Designing a minibinder for a PepSY domain-containing protein

The target is a PepSY domain-containing protein from Sphingomonadaceae, and the sequence shown may be one domain of it. The site lies in the C-terminal part of the chain, where the end of a helix sits beside strands and their connecting loop.

Target sequence: MKYPCVAAVAACLSLPAVAQPGGDGLVGVTRAVIAAERSLSARAIEAELETRSGRLVYEIDLVRGATLHRATVDARSGKLLTTEKPRMENWLRGWVDSERLRKGGTAAPLGARLAALEQHSGGEVKEVEFDLRKGRALYEIELATAAGIGEVKIDAATGQRLELAYDD

Starting binder, 63 residues: MTIVYREVVFVELPNGDLVSVAIEEDEDGRQTATFVLKDGTTERADDPEAYREIVRRLERAAA

Here is the predicted structure of the unmutated complex.
Amino acid sequence: MKYPCVAAVAACLSLPAVAQPGGDGLVGVTRAVIAAERSLSARAIEAELETRSGRLVYEIDLVRGATLHRATVDARSGKLLTTEKPRMENWLRGWVDSERLRKGGTAAPLGARLAALEQHSGGEVKEVEFDLRKGRALYEIELATAAGIGEVKIDAATGQRLELAYDD
Amino acid sequence: MTIVYREVVFVELPNGDLVSVAIEEDEDGRQTATFVLKDGTTERADDPEAYREIVRRLERAAA
């Protein structure tokens, strides 16, 4: 029997959090996302830590218009390393045709939303995935707190946190 | 008791803060919820009524 979860996350606009000191020497997903969004003038939708050629990096997927871009950020310095040639993906076709998604960003870009989430939870974002279902875009966010790692789902257009029952 | 299931969920308070809740279930199907606030304070519920009371109290305090 699962305990009930309460209430949608209200959109919270705040100054971006500075990078945490990092016990592992990494700048963190949130700082890397902010840097990539600023450098590419694009909206990030996914971010994860990866190893490439022996180097720890954040791979960040971003959208500008109807195309997917990918940036690589050095996980220790926070510097943008490379960008990849934009790709068209079949799962993005719904994105290109959706007036709601193209009009739908209502508040802060993802980096600022992640910073606010960290501020309000006391946790650290470890990964963000983008999920497009039936024309609705969701961020699925791994958030680490003292209780462990949990998942937060946020409607990408409105910033509203979604409850577990919504997912089915 | 042996824990056979663990999940972390989040409860949003009226002031926008998130409380982490570790839900654990033992081999007999008994569930407990441990609330962890962003300042590290913890509180445990051993049944659904205790869970609801803790949530209600936290919501009132944050209102």

At the start, binder V8 lies against target A147 through G150, and binder F10 against target L143 and G150 through V152. Binder D17 and the backbone of binder L18 hydrogen-bond to target H120, while binder R6 and S20 hydrogen-bond to the target's A147 backbone and T145, respectively.

All structures and binding changes here are computed predictions, unconfirmed by measurement. Each variant is made from, and compared with, the best design so far, called the working design.

1. What do the binder edits Q31S and Y51L do together? The variant underperforms in silico. Binder Q31, in the third strand, rests against target M1, and binder Y51, in the helix, against target P4. Neither smaller replacement keeps a steady contact, and the pose shifts. Lost packing is a plausible cause, though the effects of the two edits cannot be separated.

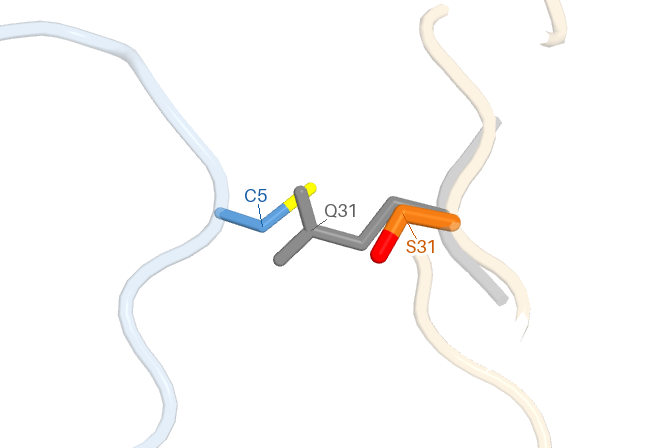
Q31S near target C5, with the old binder laid onto the new pose, the old side chain in gray, the new one in orange and the target in blue. The close-ups each come from a single predicted structure, whose polar contacts are dashed; the text goes by what most predictions agree on, which may be fewer bonds.

2. How does the binder fare with Y5D and E12D? The modelled interaction gets much weaker, and no reliable pose emerges. Both positions are in the first strand, where Y5 has no steady target partner and E12 only grazes target R161. So little contact does not explain the drop, but aspartate is a poor strand former, and two may unsettle the sheet.

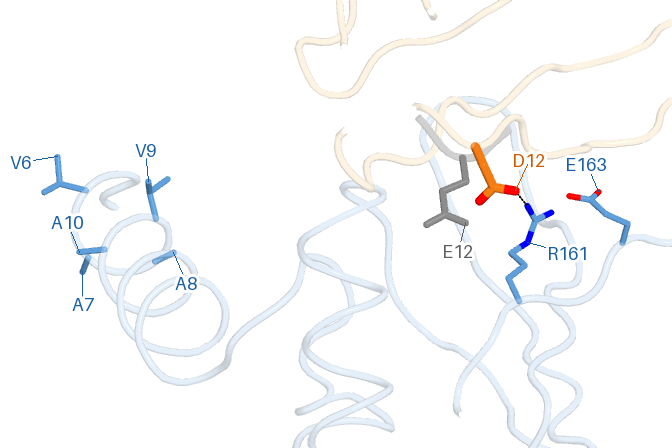
E12D with target R161, E163 and V6 through A10.

3. What follows from K38L, in a binder loop? This variant is far inferior by the score. K38 sits against target S121, whereas the leucine variant cannot be placed with confidence. Lysine's flexible chain and charged tip may suit this polar helix end better than a branched hydrocarbon does.

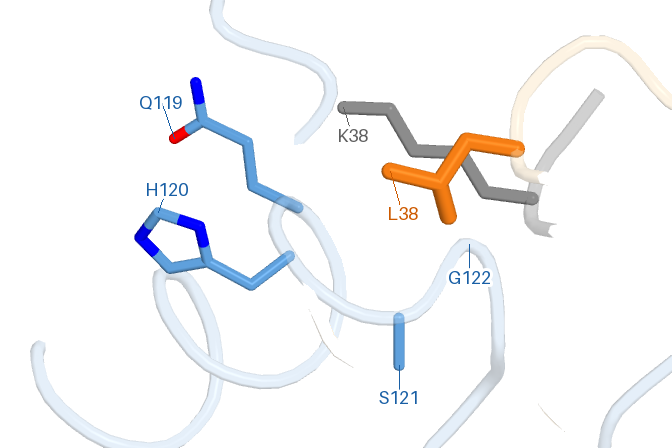
K38L beside target Q119, H120, S121 and G122.

4. Does pairing D46E with P48A change anything? The pair underperforms in silico. Binder position 46 is in a loop and 48 is in the helix, and neither holds a steady target contact before or after. The pose moves, but the contacts offer no explanation.

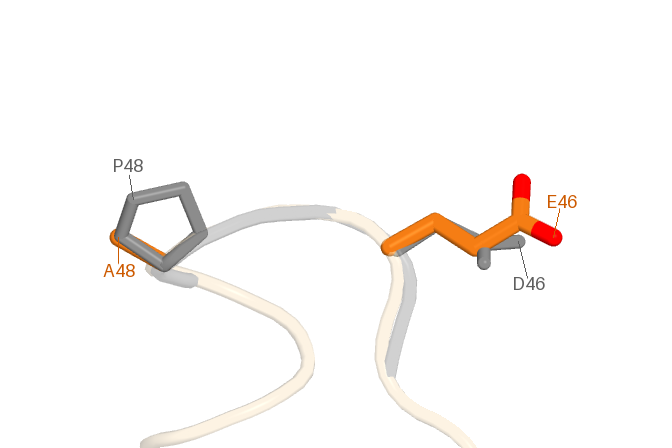
D46E and P48A, with the old binder laid onto the new pose and no target residue close enough to draw.

5. What happens with Y51A alone? The modelled interaction weakens greatly. Alanine removes the aromatic ring that lies against target P4, and the pose becomes uncertain. Aromatic rings often stack well on proline, so the ring may matter there or within the binder's own fold. Either reading also fits the earlier variant containing Y51L.

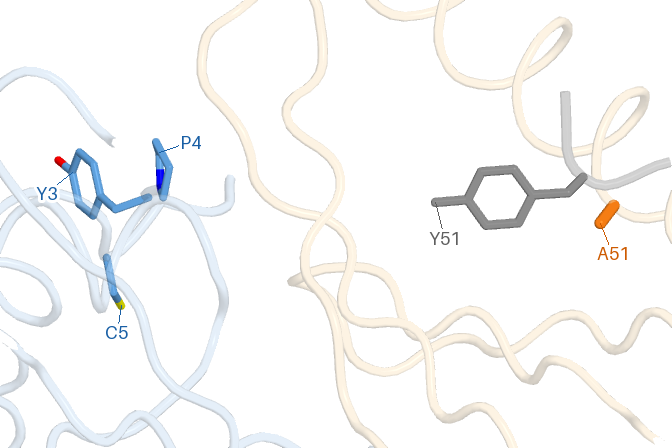
Y51A with target Y3, P4 and C5.

6. How do L18D and I23K, both in the second strand, affect the design? It becomes far inferior by the score, with no dependable pose. Binder L18 shares a backbone hydrogen bond with target H120 and leans on target S121, while binder I23 has no steady target contact. Putting charges at two hydrophobic positions could disturb the interface, the fold or both, and neither edit can be singled out.

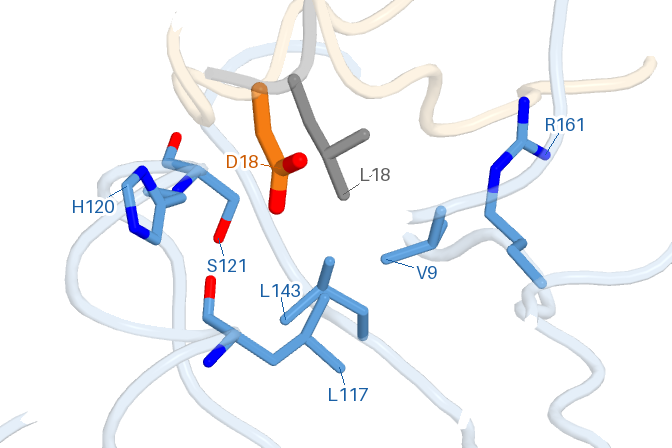
L18D laid onto the earlier pose, among target residues including L117, H120, S121 and L143.

7. What comes of V11M in the first strand? The variant underperforms in silico. Binder V11 brushes target R161, while methionine finds no steady partner and the pose changes. Since the lost contact is so faint, the loss of valine's strand-favoring branched shape may be the better explanation.

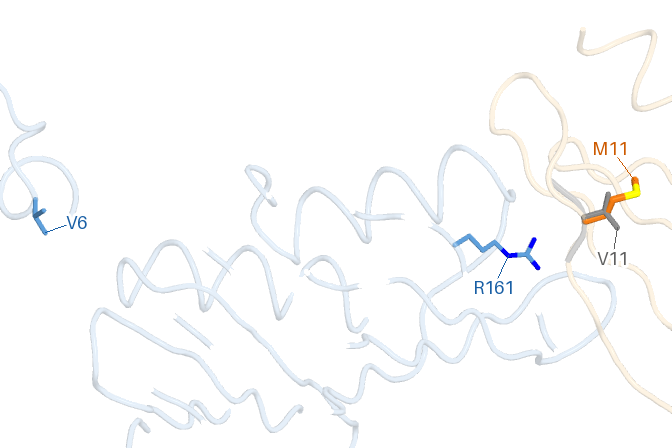
V11M with target V6 and R161.

8. How does D17Q, in the second strand, compare? The modelled interaction gets far weaker. Binder D17 hydrogen-bonds to target H120, but with glutamine there is no trustworthy pose. Glutamine can also form hydrogen bonds, which suggests that aspartate's charge or precise geometry matters.

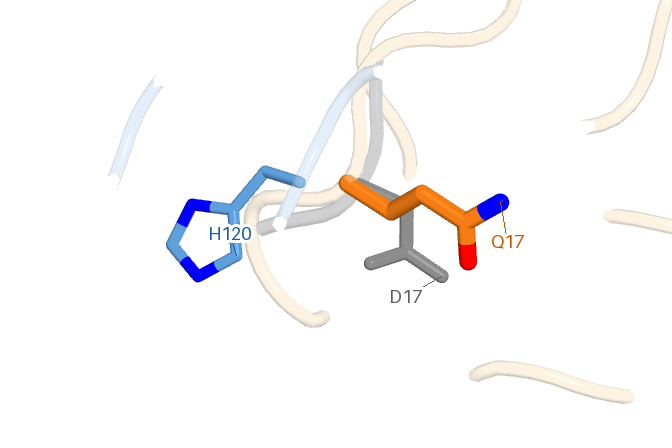
D17Q beside target H120.

9. What is the effect of E7R with P48A? The variant outperforms the working design in silico and replaces it, so both edits carry forward. In the first strand, binder E7 grazes target L164, whereas R7 lightly touches target Y166 and D167 in a shifted pose. Position 48 still has no steady target contact. A positive charge near acidic D167 may help, but R7 is not tested alone, so the gain belongs to the pair.

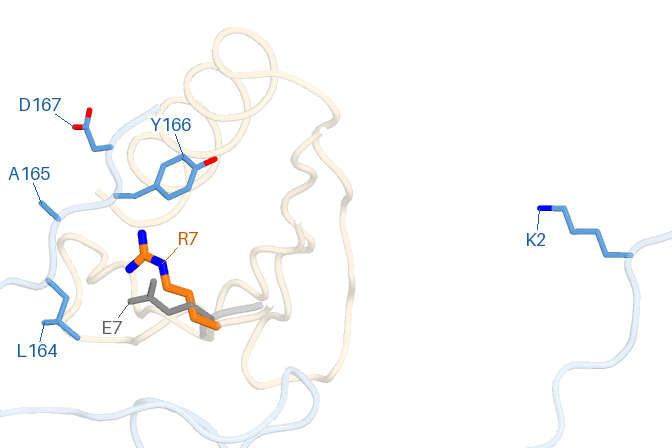
E7R with target K2 and L164 through D167.

10. What does D17R do to this new working design? The result is far inferior by the score. The aspartate that hydrogen-bonds to target H120 gives way to a long, positive side chain, and the binder has no reliable placement. As with glutamine, the loss of a short acidic group is a likely reason.

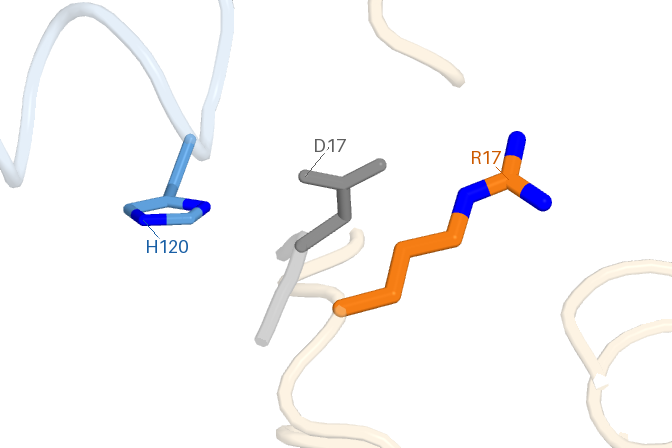
D17R laid onto the earlier pose, beside target H120.

11. And what of D17N, which keeps the size but removes the charge? It underperforms by a wide margin in silico. N17 only skims target H120, without the hydrogen bond. In the shifted pose, binder F10 gains contact with target E151 and binder K38 hydrogen-bonds to the backbone of target Q119, but these do not compensate. The three replacements together suggest that aspartate's carboxylate is important.

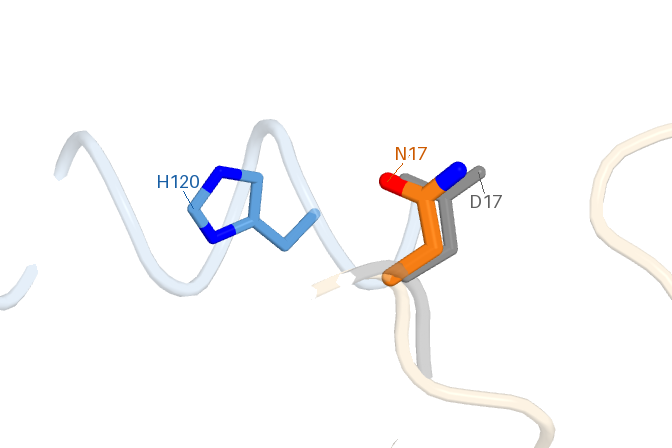
D17N beside target H120.

12. How does the loop edit D47S turn out? The modelled interaction gets weaker. Neither side chain steadily contacts the target, yet the pose shifts, adding packing between binder F10 and target T145 and a hydrogen bond from binder K38 to the target's Q119 backbone. These contacts leave the decline unexplained.

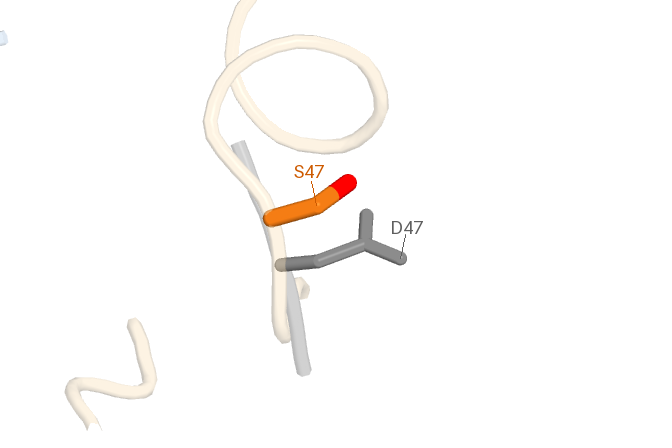
D47S, with no target residue near enough to show.

13. What happens when K38L is combined with another loop edit, D28S? The variant is inferior by the score. Binder position 28 has no steady target contact either way. L38 keeps the packing against target S121, and binder F10 reaches target T145 as the pose moves. Although the edits are not separated here, both K38L variants decline, suggesting that lysine supplies something beyond packing.

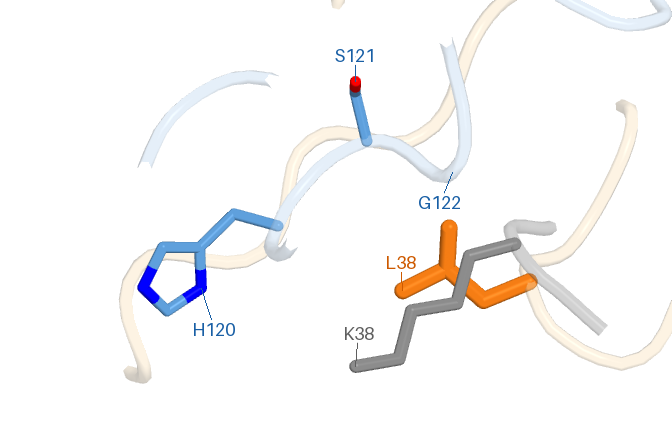
K38L near target H120, S121 and G122, with the old binder laid onto the new pose.

14. What does E59R, in the binder's helix, bring about? The modelled interaction gets stronger, and the edit joins the working design. E59 has no steady target partner, while R59 makes light contact with target A165, Y166 and D167. The pose shifts so that binder V9 rests on target A165, and binder F10 gains a backbone-to-backbone hydrogen bond with A165 as well as packing against target E151. The charge reversal may draw the target's acidic tail closer, letting it pair with the binder's first strand.

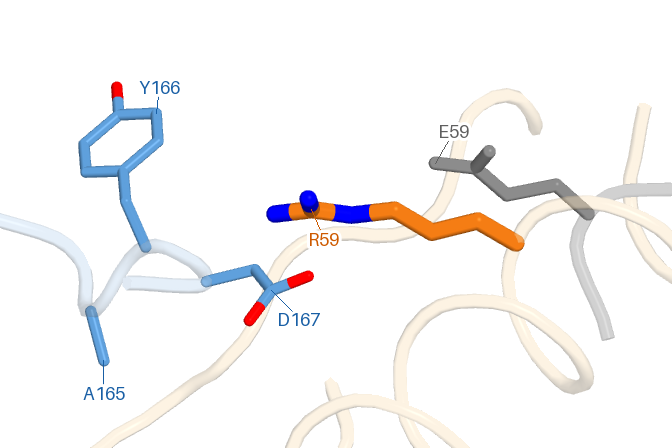
E59R with target A165, Y166 and D167.

15. How does the second strand respond to S20P? The variant is about level by the score and is not carried forward. Proline loses serine's hydrogen bond to target T145 but nestles against both T145 and A147. Binder F10 trades target E151 for T145, and binder K38 loses its contact with target S121. The gains and losses appear to cancel.

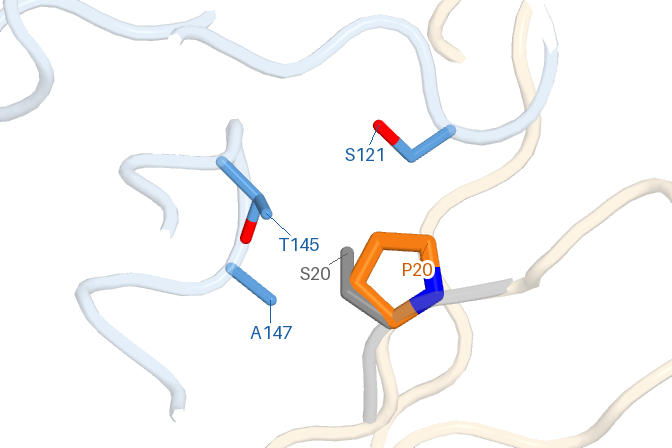
S20P with target S121, T145 and A147.

16. What results from V8Y in the first strand? The variant underperforms severely in silico. Binder V8 fits against target A147, G148, I149 and G150, whereas tyrosine yields no credible pose. This glycine-rich stretch probably lets the chains approach closely, leaving little room for a large ring.

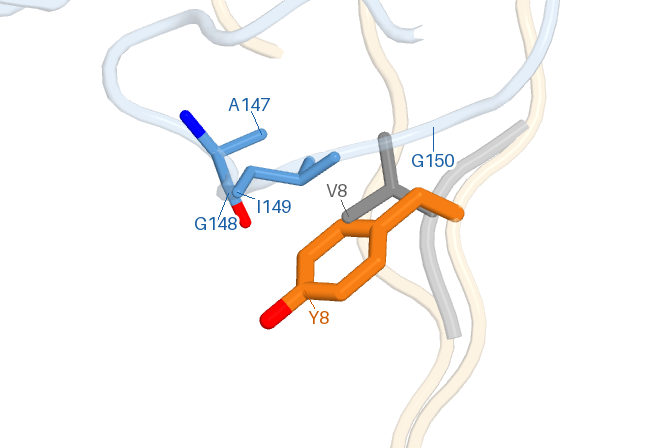
V8Y laid onto the earlier pose, against target A147 through G150.

The best design overall is variant 14, which carries E7R, P48A and E59R. It is far superior to the starting binder by the score, and its interface is predicted with confidence.

Final binder: MTIVYRRVVFVELPNGDLVSVAIEEDEDGRQTATFVLKDGTTERADDAEAYREIVRRLRRAAA

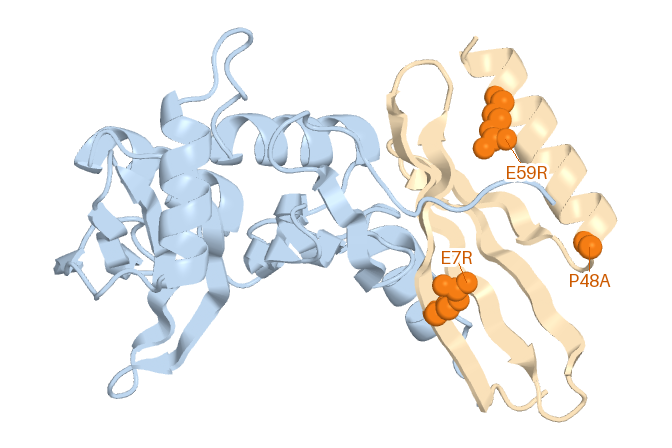
The whole final complex, with the target in pale blue, the binder in pale orange and the side chains that differ from the start as orange spheres.

The predictions favor a binder whose first two strands carry most of the interface. That means a compact hydrophobic V8 against target A147 through G150, an aromatic F10 against target L143 and V152, and an acidic D17 at target H120, with hydrophobic L18 alongside. Binder R6, S20 and V36 hold the target's T145 to A147 loop, and position 20 tolerates proline. Lysine is preferred to leucine at binder position 38, and tyrosine is best kept at 51. The roles of R6, F10 and V36 rest on contacts alone, since none is edited.

Near the target's acidic tail, the predictions favor arginine at binder position 59, and at 7 when paired with A48. In that design, binder V9 and F10 meet target A165, binder R52 and V55 lie against target D168 and D167, and binder E12 forms a salt bridge with target R161. The predictions disfavor a bulky ring at binder position 8, neutral or positive replacements at 17 and, more tentatively, edits that strip the strands of their hydrophobic, strand-forming residues.